Student: A lysine on one strand of my target, Replication factor A protein 3 from Zoopagomycota, meets both a framework tyrosine and the CDR3 loop of my nanobody.

Target: MEKPTPRVNSGMLPQYTNTSVRLVGKVLQVQGTKAILEASDHGKVNIDLMPENNFGTQYVEVIGLVQDGRSIQEYSSCNLGDNFDLGNYNKLVELSQKYQGLFQ

Starting nanobody: QVQLVESGGGLVQAGGSLRLSCAASGNISNIVSIGWYRQTPGSQRELVATIFFEGNRIAGNTNYVDSVKGRFTISGDNAKNTVYLQMSSLKPEDTAVYYCNLDYDNSDSSAFDEYWGQGTQVTVSS

Modelled complex:
């Protein structure tokens, strides 16, 4: 098993440019081939959607490549339902960065 | 190529109301959303509310952060390309600089272009 994909929020994206990341967010808008999510730190993240994207709930997890510090090119996603606690998730994200050897 | 003009901040007592305005001008043909962030010293900007466009019109979905739901209402005037944030039942914790924010769909990019106002201070006294 290779190292796990890092969990990130919107403020962390610039440091992960050209790296695959895992981000959970609330789907705010889907428009054409693009979407906007509210990340766990309440910033907006642009998603470059794959053609067969299947967002079906208000909260999703996206795995993809960070492009130029503001967007993620979607590789895969998974629906998390309509009741997800972004605030608690953000605490996990921040802890995972602080203690990278223990959580990632 | 897009300009944002915001207004309406000020000092108000707890329980009071304010209305913020954000007018968009310039090349407004591909606006995705207009919304509001707020920031206190020492913290990052926090999303407050967003209204989304459908086509070239303010008519889409809205989104609010939980702490303002039921107290703040975001709305728009398509004739003026202006978005309003009606703030009611204000609390001291709502004190912040409020920034208008706009996402613009640039077809040459995988990301939306982002535009910001200069901010307006809202102060809620207890």
């Amino acid at each position: 098993m290779e190292k796990p994909t890092p969990r990130v929020n919107s403020g962390m994206l610039p440091q992960y440019t050209n790296t695959s990341v895992r981000l959970v967010g609330k789907v705010l808008q889907v428009q054409g081939t693009k979407a906007i999510l509210e990340a766990s730190d309440h910033g907006k993240v642009n998603i470059d959607l794959m053609p067969e994207n299947n967002f079906g709930t208000q909260y999703v997890e996206v795995i993809g490549l960070v492009q130029d510090g503001r967007s993620i090119q979607e590789y895969s996603s998974c629906n998390l339902g309509d009741n997800f606690d972004l605030g608690n998730y953000n605490k996990l994200v921040e802890l995972s960065q602080k203690y990278q050897g223990l959580f990632q | 190529q897009v300009q944002l003009v915001e207004s309406g901040g000020g000092l108000v007592q707890a329980g009071g109301s304010l209305r913020l305005s954000c007018a968009a001008s310039g090349n407004i043909s591909n606006i995705v959303s207009i919304g509001w962030y707020r920031q206190t010293p020492g913290s990052q900007r926090e999303l407050v509310a967003t209204i989304f466009f459908e086509g070239n019109r303010i008519a889409g979905n809205t989104n609010y952060v939980d702490s303002v739901k039921g107290r703040f209402t975001i709305s728009g005037d398509n004739a003026k390309n202006t978005v309003y944030l009606q703030m009611s039942s204000l609390k001291p914790e709502d004190t912040a600089v409020y920034y208008c924010n706009l996402d613009y769909d640039n077809s040459d990019s995988s990301a939306f272009d982002e535009y910001w106002g200069q901010g307006t201070q809202v102060t809620v006294s207890s």

Tutor: That is target Lys44, numbering each chain sequentially rather than by an antibody scheme. Every structure and binding outcome here is computed, and none is measured.

Student: The first candidate is Phe52→Tyr + Ser110→Asp + Phe112→Met. In CDR2, Phe52 packs against target Leu28 and Gln29. In CDR3, Ser110 meets target Asp48 and Gln67, and Phe112 lies on target Lys34, Ile36 and Asn46. Gain, loss, or wash?

Tutor: A predicted loss, with no reliable pose. Asp110 might repel target Asp48.

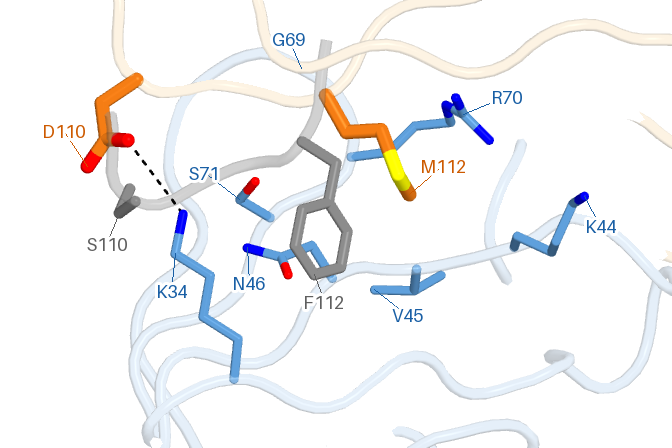
Phe112→Met and Ser110→Asp near target Lys34, Asn46 and Arg70, with old side chains gray, new ones orange and target residues blue. Here and below, any dashes link polar atoms that lie close in one sampled model; the description keeps to bonds found in a majority of the models.

Student: Ser109's backbone hydrogen-bonds to target Lys34. Is the effect of Ser109→Arg + Ser110→Gly + Phe112→Ser positive, negative, or null?

Tutor: Negative, as modelled. No clear pose emerges, perhaps because serine gives up the ring's packing surface and arginine brings positive charge near that lysine.

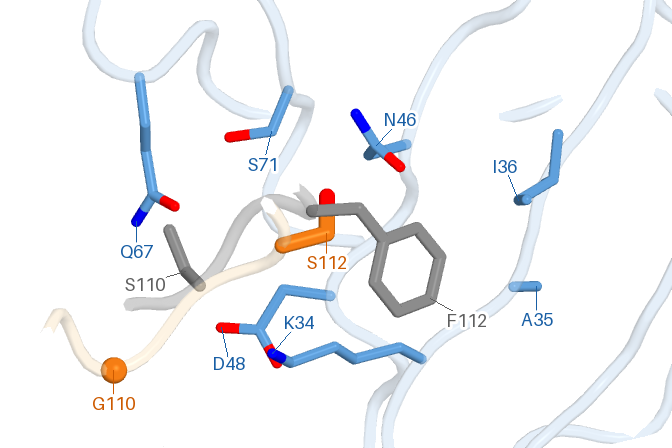
Phe112→Ser and Ser110→Gly near target Lys34, Ile36 and Asp48.

Student: What happens with Val32→Ser + Phe52→Leu + Ala111→Val? Val32, in CDR1, grazes target Gln31 and Ile36, and Ala111 rests on target Asn46.

Tutor: Predicted binding deteriorates, and placement is uncertain. The smaller residues at 32 and 52 may leave target Leu28 and Ile36 less covered.

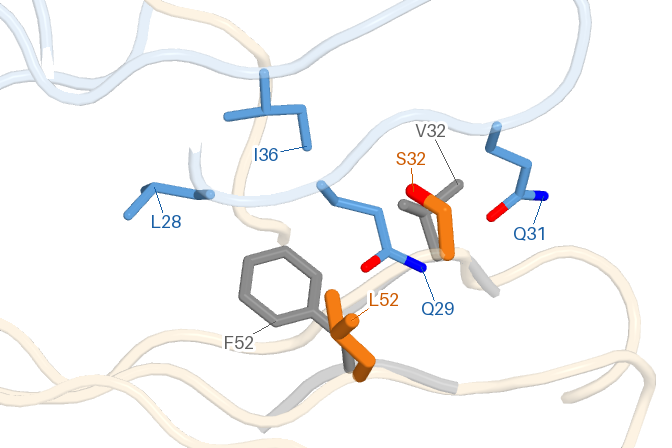
Phe52→Leu and Val32→Ser near target Leu28, Gln31 and Ile36.

Student: Ser33 only brushes target Lys44. Tell me plainly whether Ser33→Thr + Phe52→Asn helps or harms.

Tutor: It is predicted to harm, leaving no dependable pose. Polar asparagine seems a poor partner for target Leu28.

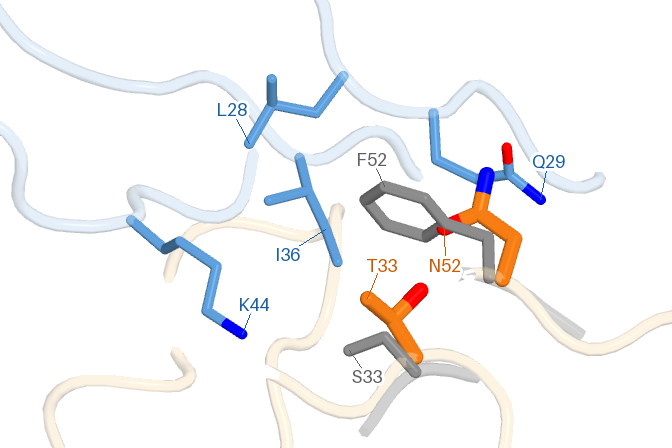
Phe52→Asn and Ser33→Thr near target Leu28, Gln29 and Lys44.

Student: What's Asn106→Trp + Ser110→His likely to do? Asn106 has a backbone hydrogen bond to target Lys34, and Ser110 hydrogen-bonds to target Gln67.

Tutor: Likely diminish binding, according to the prediction. The complex is unresolved; the added rings may crowd the loop. The starting design remains the running best.

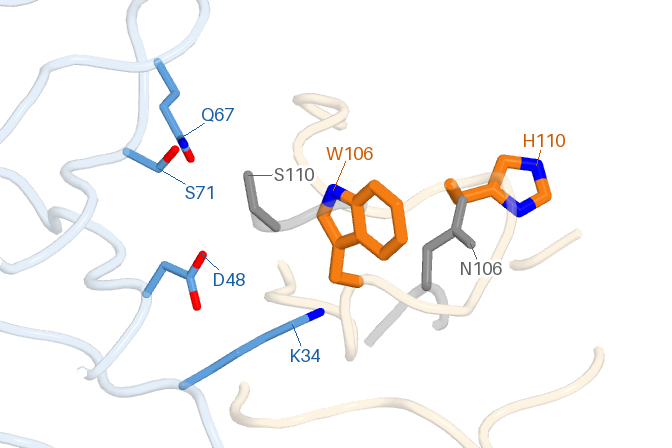
Ser110→His and Asn106→Trp near target Lys34, Asp48 and Gln67.

Student: Quick check on Ser110→Asn + Ala111→Val, where the old residues touch target Asp48, Gln67 and Asn46: gain, loss, or wash?

Tutor: A predicted gain, making this the running best. Asn110 stays against target Asp48 but loses the Gln67 bond, while Val111 reaches target Asn46, Asp48 and Ser71. Binder Asp103 now contacts target Ile36, and binder Asp105 and Phe112 reach target Gln31. Valine's extra bulk may seat the loop better, though it also appeared in an earlier losing combination.

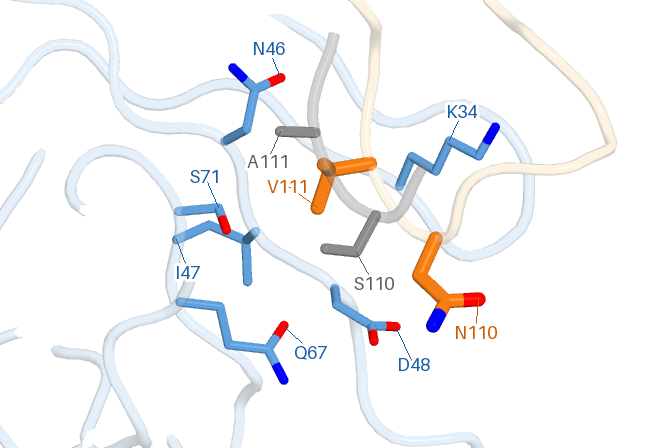
Ala111→Val and Ser110→Asn near target Asn46, Asp48 and Ser71.

Student: On that background, is Asp105→Glu + Ser109→Val + Phe112→Leu positive, negative, or null? Asp105 bonds to target Gln31 and forms a salt bridge with Lys34. Ser109's backbone holds the same lysine, and Phe112 spreads from target Gln31 to Asn46.

Tutor: Positive in the prediction, so all three mutations join the running best. The pose shifts. Glu105 keeps the salt bridge alone, Val109 has no lasting contact, and Leu112 sits on target Lys44, Val45 and Arg70. Binder Tyr37 moves from target Lys44 to His42, and binder Val32 settles on target Ile36. Glutamate's longer reach may accommodate the shift, but no mutation can be credited individually.

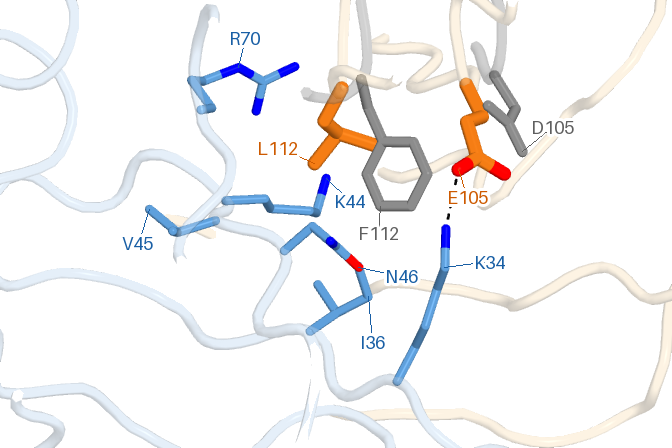
Phe112→Leu and Asp105→Glu near target Lys34, Lys44, Val45 and Arg70.

Student: Asp103 now forms salt bridges with target Lys44 and Arg70, while Val109 is free. What happens with Asp103→Tyr + Val109→Gln?

Tutor: Predicted binding deteriorates sharply, with no trustworthy pose. Removing an acid from between positive side chains is the likely cost.

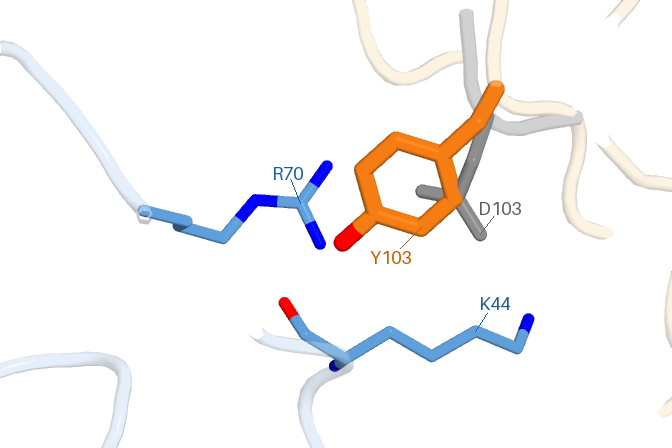
Asp103→Tyr near target Lys44 and Arg70.

Student: Does Asn110→Leu + Val111→His help or harm? Asn110 now skims target Lys34, Asp48, Gln67 and Ser71, and Val111 leans on target Asp68.

Tutor: It harms greatly in the model, which finds no firm placement. Leucine may suit these polar surroundings poorly, or histidine may not fit.

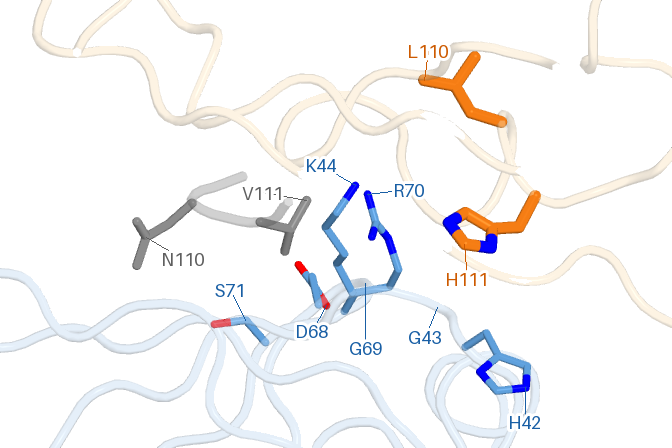
Asn110→Leu and Val111→His near target Asp68, Arg70 and Ser71.

Student: Thr50, in CDR2, packs against target Lys44, and Phe52 now covers target Leu28, Gln29 and Ile36. What's Thr50→Arg + Phe52→Leu likely to do?

Tutor: Likely diminish predicted binding a great deal. The pose is uncertain, but arginine would put a long, positive side chain beside the lysine.

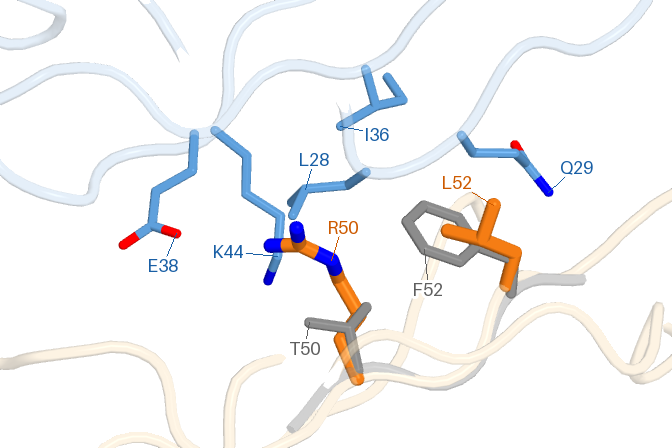
Phe52→Leu and Thr50→Arg near target Leu28, Ile36 and Lys44.

Student: Phe52→Leu + Leu112→Asn alters the residues on the target's Leu28 and Val45 patches. Gain, loss, or wash?

Tutor: A large predicted loss, without a convincing pose. Both patches probably lose nonpolar cover at once.

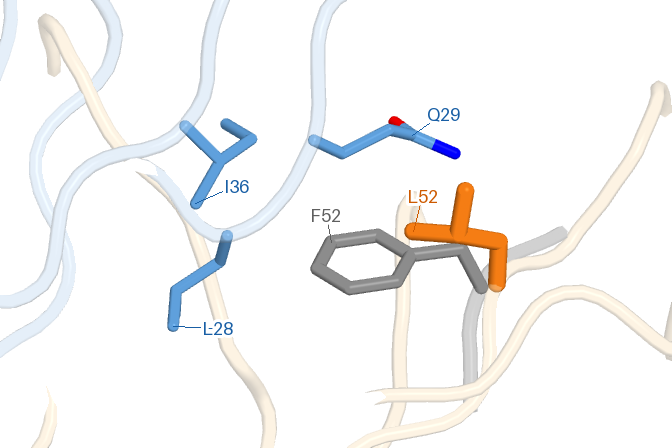
Phe52→Leu near target Leu28, Gln29 and Ile36.

Student: Is Val111→Ala + Leu112→Phe positive, negative, or null? It restores the starting residues where valine touches target Asp68 and leucine touches target Lys44, Val45 and Arg70.

Tutor: Strongly negative, as computed, and no pose stands out. The shifted loop may rely on valine's bulk, though the pair can't be separated.

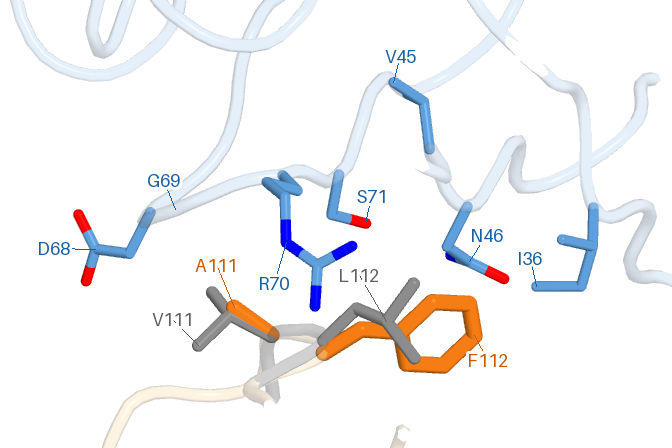
Leu112→Phe and Val111→Ala near target Val45, Asp68 and Arg70.

Student: Val32 and Phe52 both touch target Ile36. What happens with Val32→Ile + Phe52→Arg?

Tutor: Predicted binding falls steeply, and the binder finds no definite seat. Isoleucine is a modest change, so I suspect the charge placed over target Leu28 and Ile36.

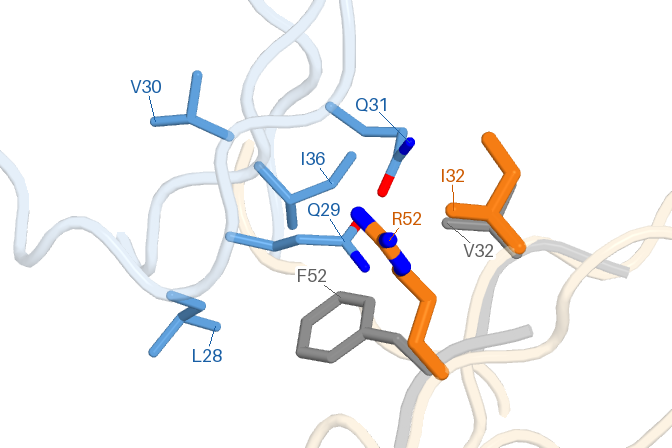
Phe52→Arg and Val32→Ile near target Leu28, Gln29 and Ile36.

Student: Asp103 pairs with target Lys44 and Arg70, and Glu105 with target Lys34. Plainly, does Asp103→Gln + Glu105→Tyr help or harm?

Tutor: It is predicted to harm severely, with no reliable complex. Both replacements can hydrogen-bond, but neither offers the negative charge this surface appears to favor.

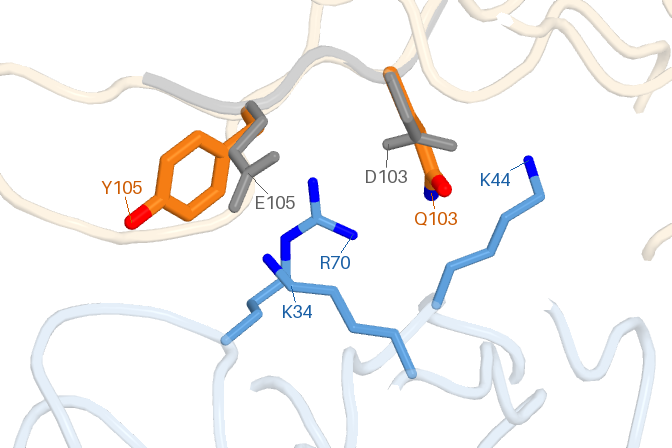
Asp103→Gln and Glu105→Tyr near target Lys34, Lys44 and Arg70.

Student: What's Glu54→Asn + Leu112→Phe likely to do? Glu54, in CDR2, hydrogen-bonds to target Gln31, and Leu112 still lies on target Lys44, Val45 and Arg70.

Tutor: Likely diminish it markedly, the prediction says. The pose is unsettled; shorter asparagine may fail to reach target Gln31. The running best is unchanged.

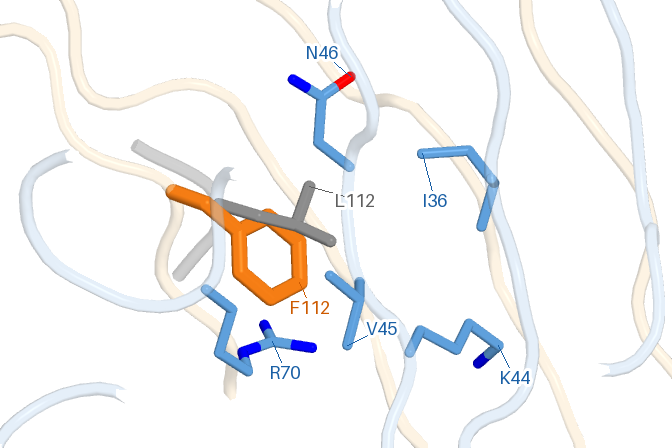
Leu112→Phe near target Lys44, Val45 and Arg70.

Student: Asn110→Thr + Leu112→Phe changes that same leucine and the asparagine skimming target Asp48 and its surroundings. Gain, loss, or wash?

Tutor: A predicted gain, and the new running best. Phe112 keeps leucine's contacts and adds target Ile36 and Asn46, while Thr110 just grazes Asn46. Binder Asp113 takes over the salt bridge to target Arg70 from Asp103, and binder Asn61 bonds to target Leu28's backbone. Binder Val32 and Glu54 lose packing on target Ile36 and Gln31, respectively. The ring plausibly fills more space, but the same mutation lost with other partners, so its value seems to depend on context.

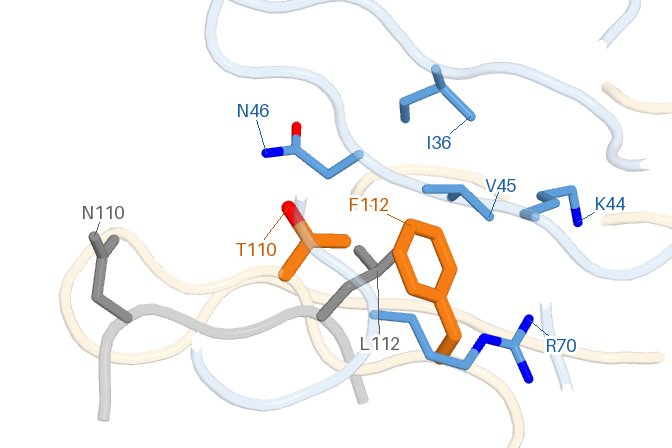
Leu112→Phe and Asn110→Thr near target Ile36, Val45, Asn46 and Arg70.

Student: Thr50 and Phe112 now both pack against target Lys44. Is Thr50→Trp + Phe112→Trp positive, negative, or null?

Tutor: Heavily negative in the prediction, with no credible pose. Two tryptophans probably overcrowd the space around the lysine.

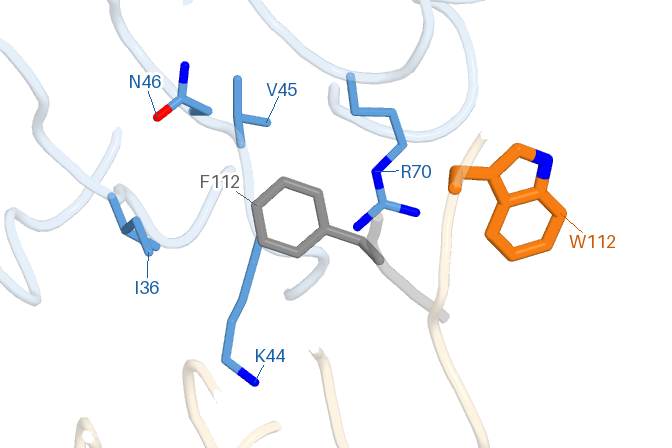
Phe112→Trp near target Ile36, Lys44 and Arg70.

Student: Which design comes out best overall?

Tutor: The one carrying Asp105→Glu + Ser109→Val + Ser110→Thr + Ala111→Val, with Phe112 restored. It is predicted to bind far better than the start, although confidence in its interface is only moderate.

Final nanobody: QVQLVESGGGLVQAGGSLRLSCAASGNISNIVSIGWYRQTPGSQRELVATIFFEGNRIAGNTNYVDSVKGRFTISGDNAKNTVYLQMSSLKPEDTAVYYCNLDYENSDVTVFDEYWGQGTQVTVSS

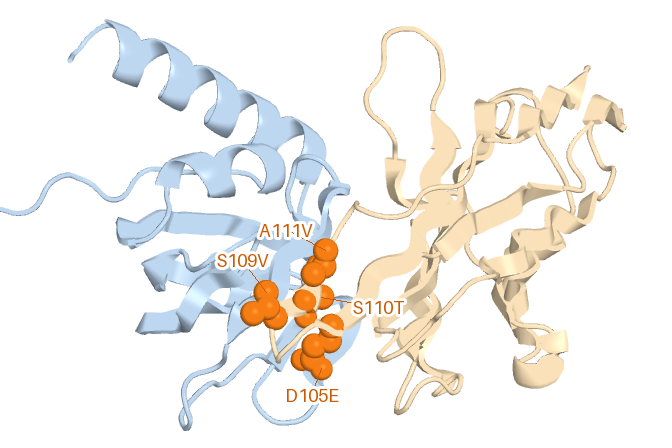
The final complex, with the target pale blue, the binder pale orange and side chains that differ from the start as orange spheres.

Student: So what does this target want from a binder?

Tutor: The predictions favor acids facing its positive residues: binder Asp103 at target Lys44, Glu105 at Lys34, and Asp113 at Arg70. Binder Leu47, Thr50 and Asn101 also surround target Lys44.

They favor nonpolar cover too. Binder Phe52 lies over target Leu28, Gln29 and Ile36, and every candidate replacing it fares worse. Binder Phe112 spans target Ile36, Lys44, Val45, Asn46 and Arg70, with leucine workable in one setting. Compact Thr110 and Val111 accompany it, perhaps by shaping the loop. Hydrogen bonds complete the interface, from binder Tyr37 to target His42, Glu54 to Gln31, Asn61 and Asn63 to Leu28, and Tyr64 to Lys26.

The predictions disfavor neutralizing the acids at 103 and 105, putting polar residues at 52 or 112, and crowding target Lys44 with arginine or tryptophan. Since every candidate combines mutations, each single-position preference remains an inference.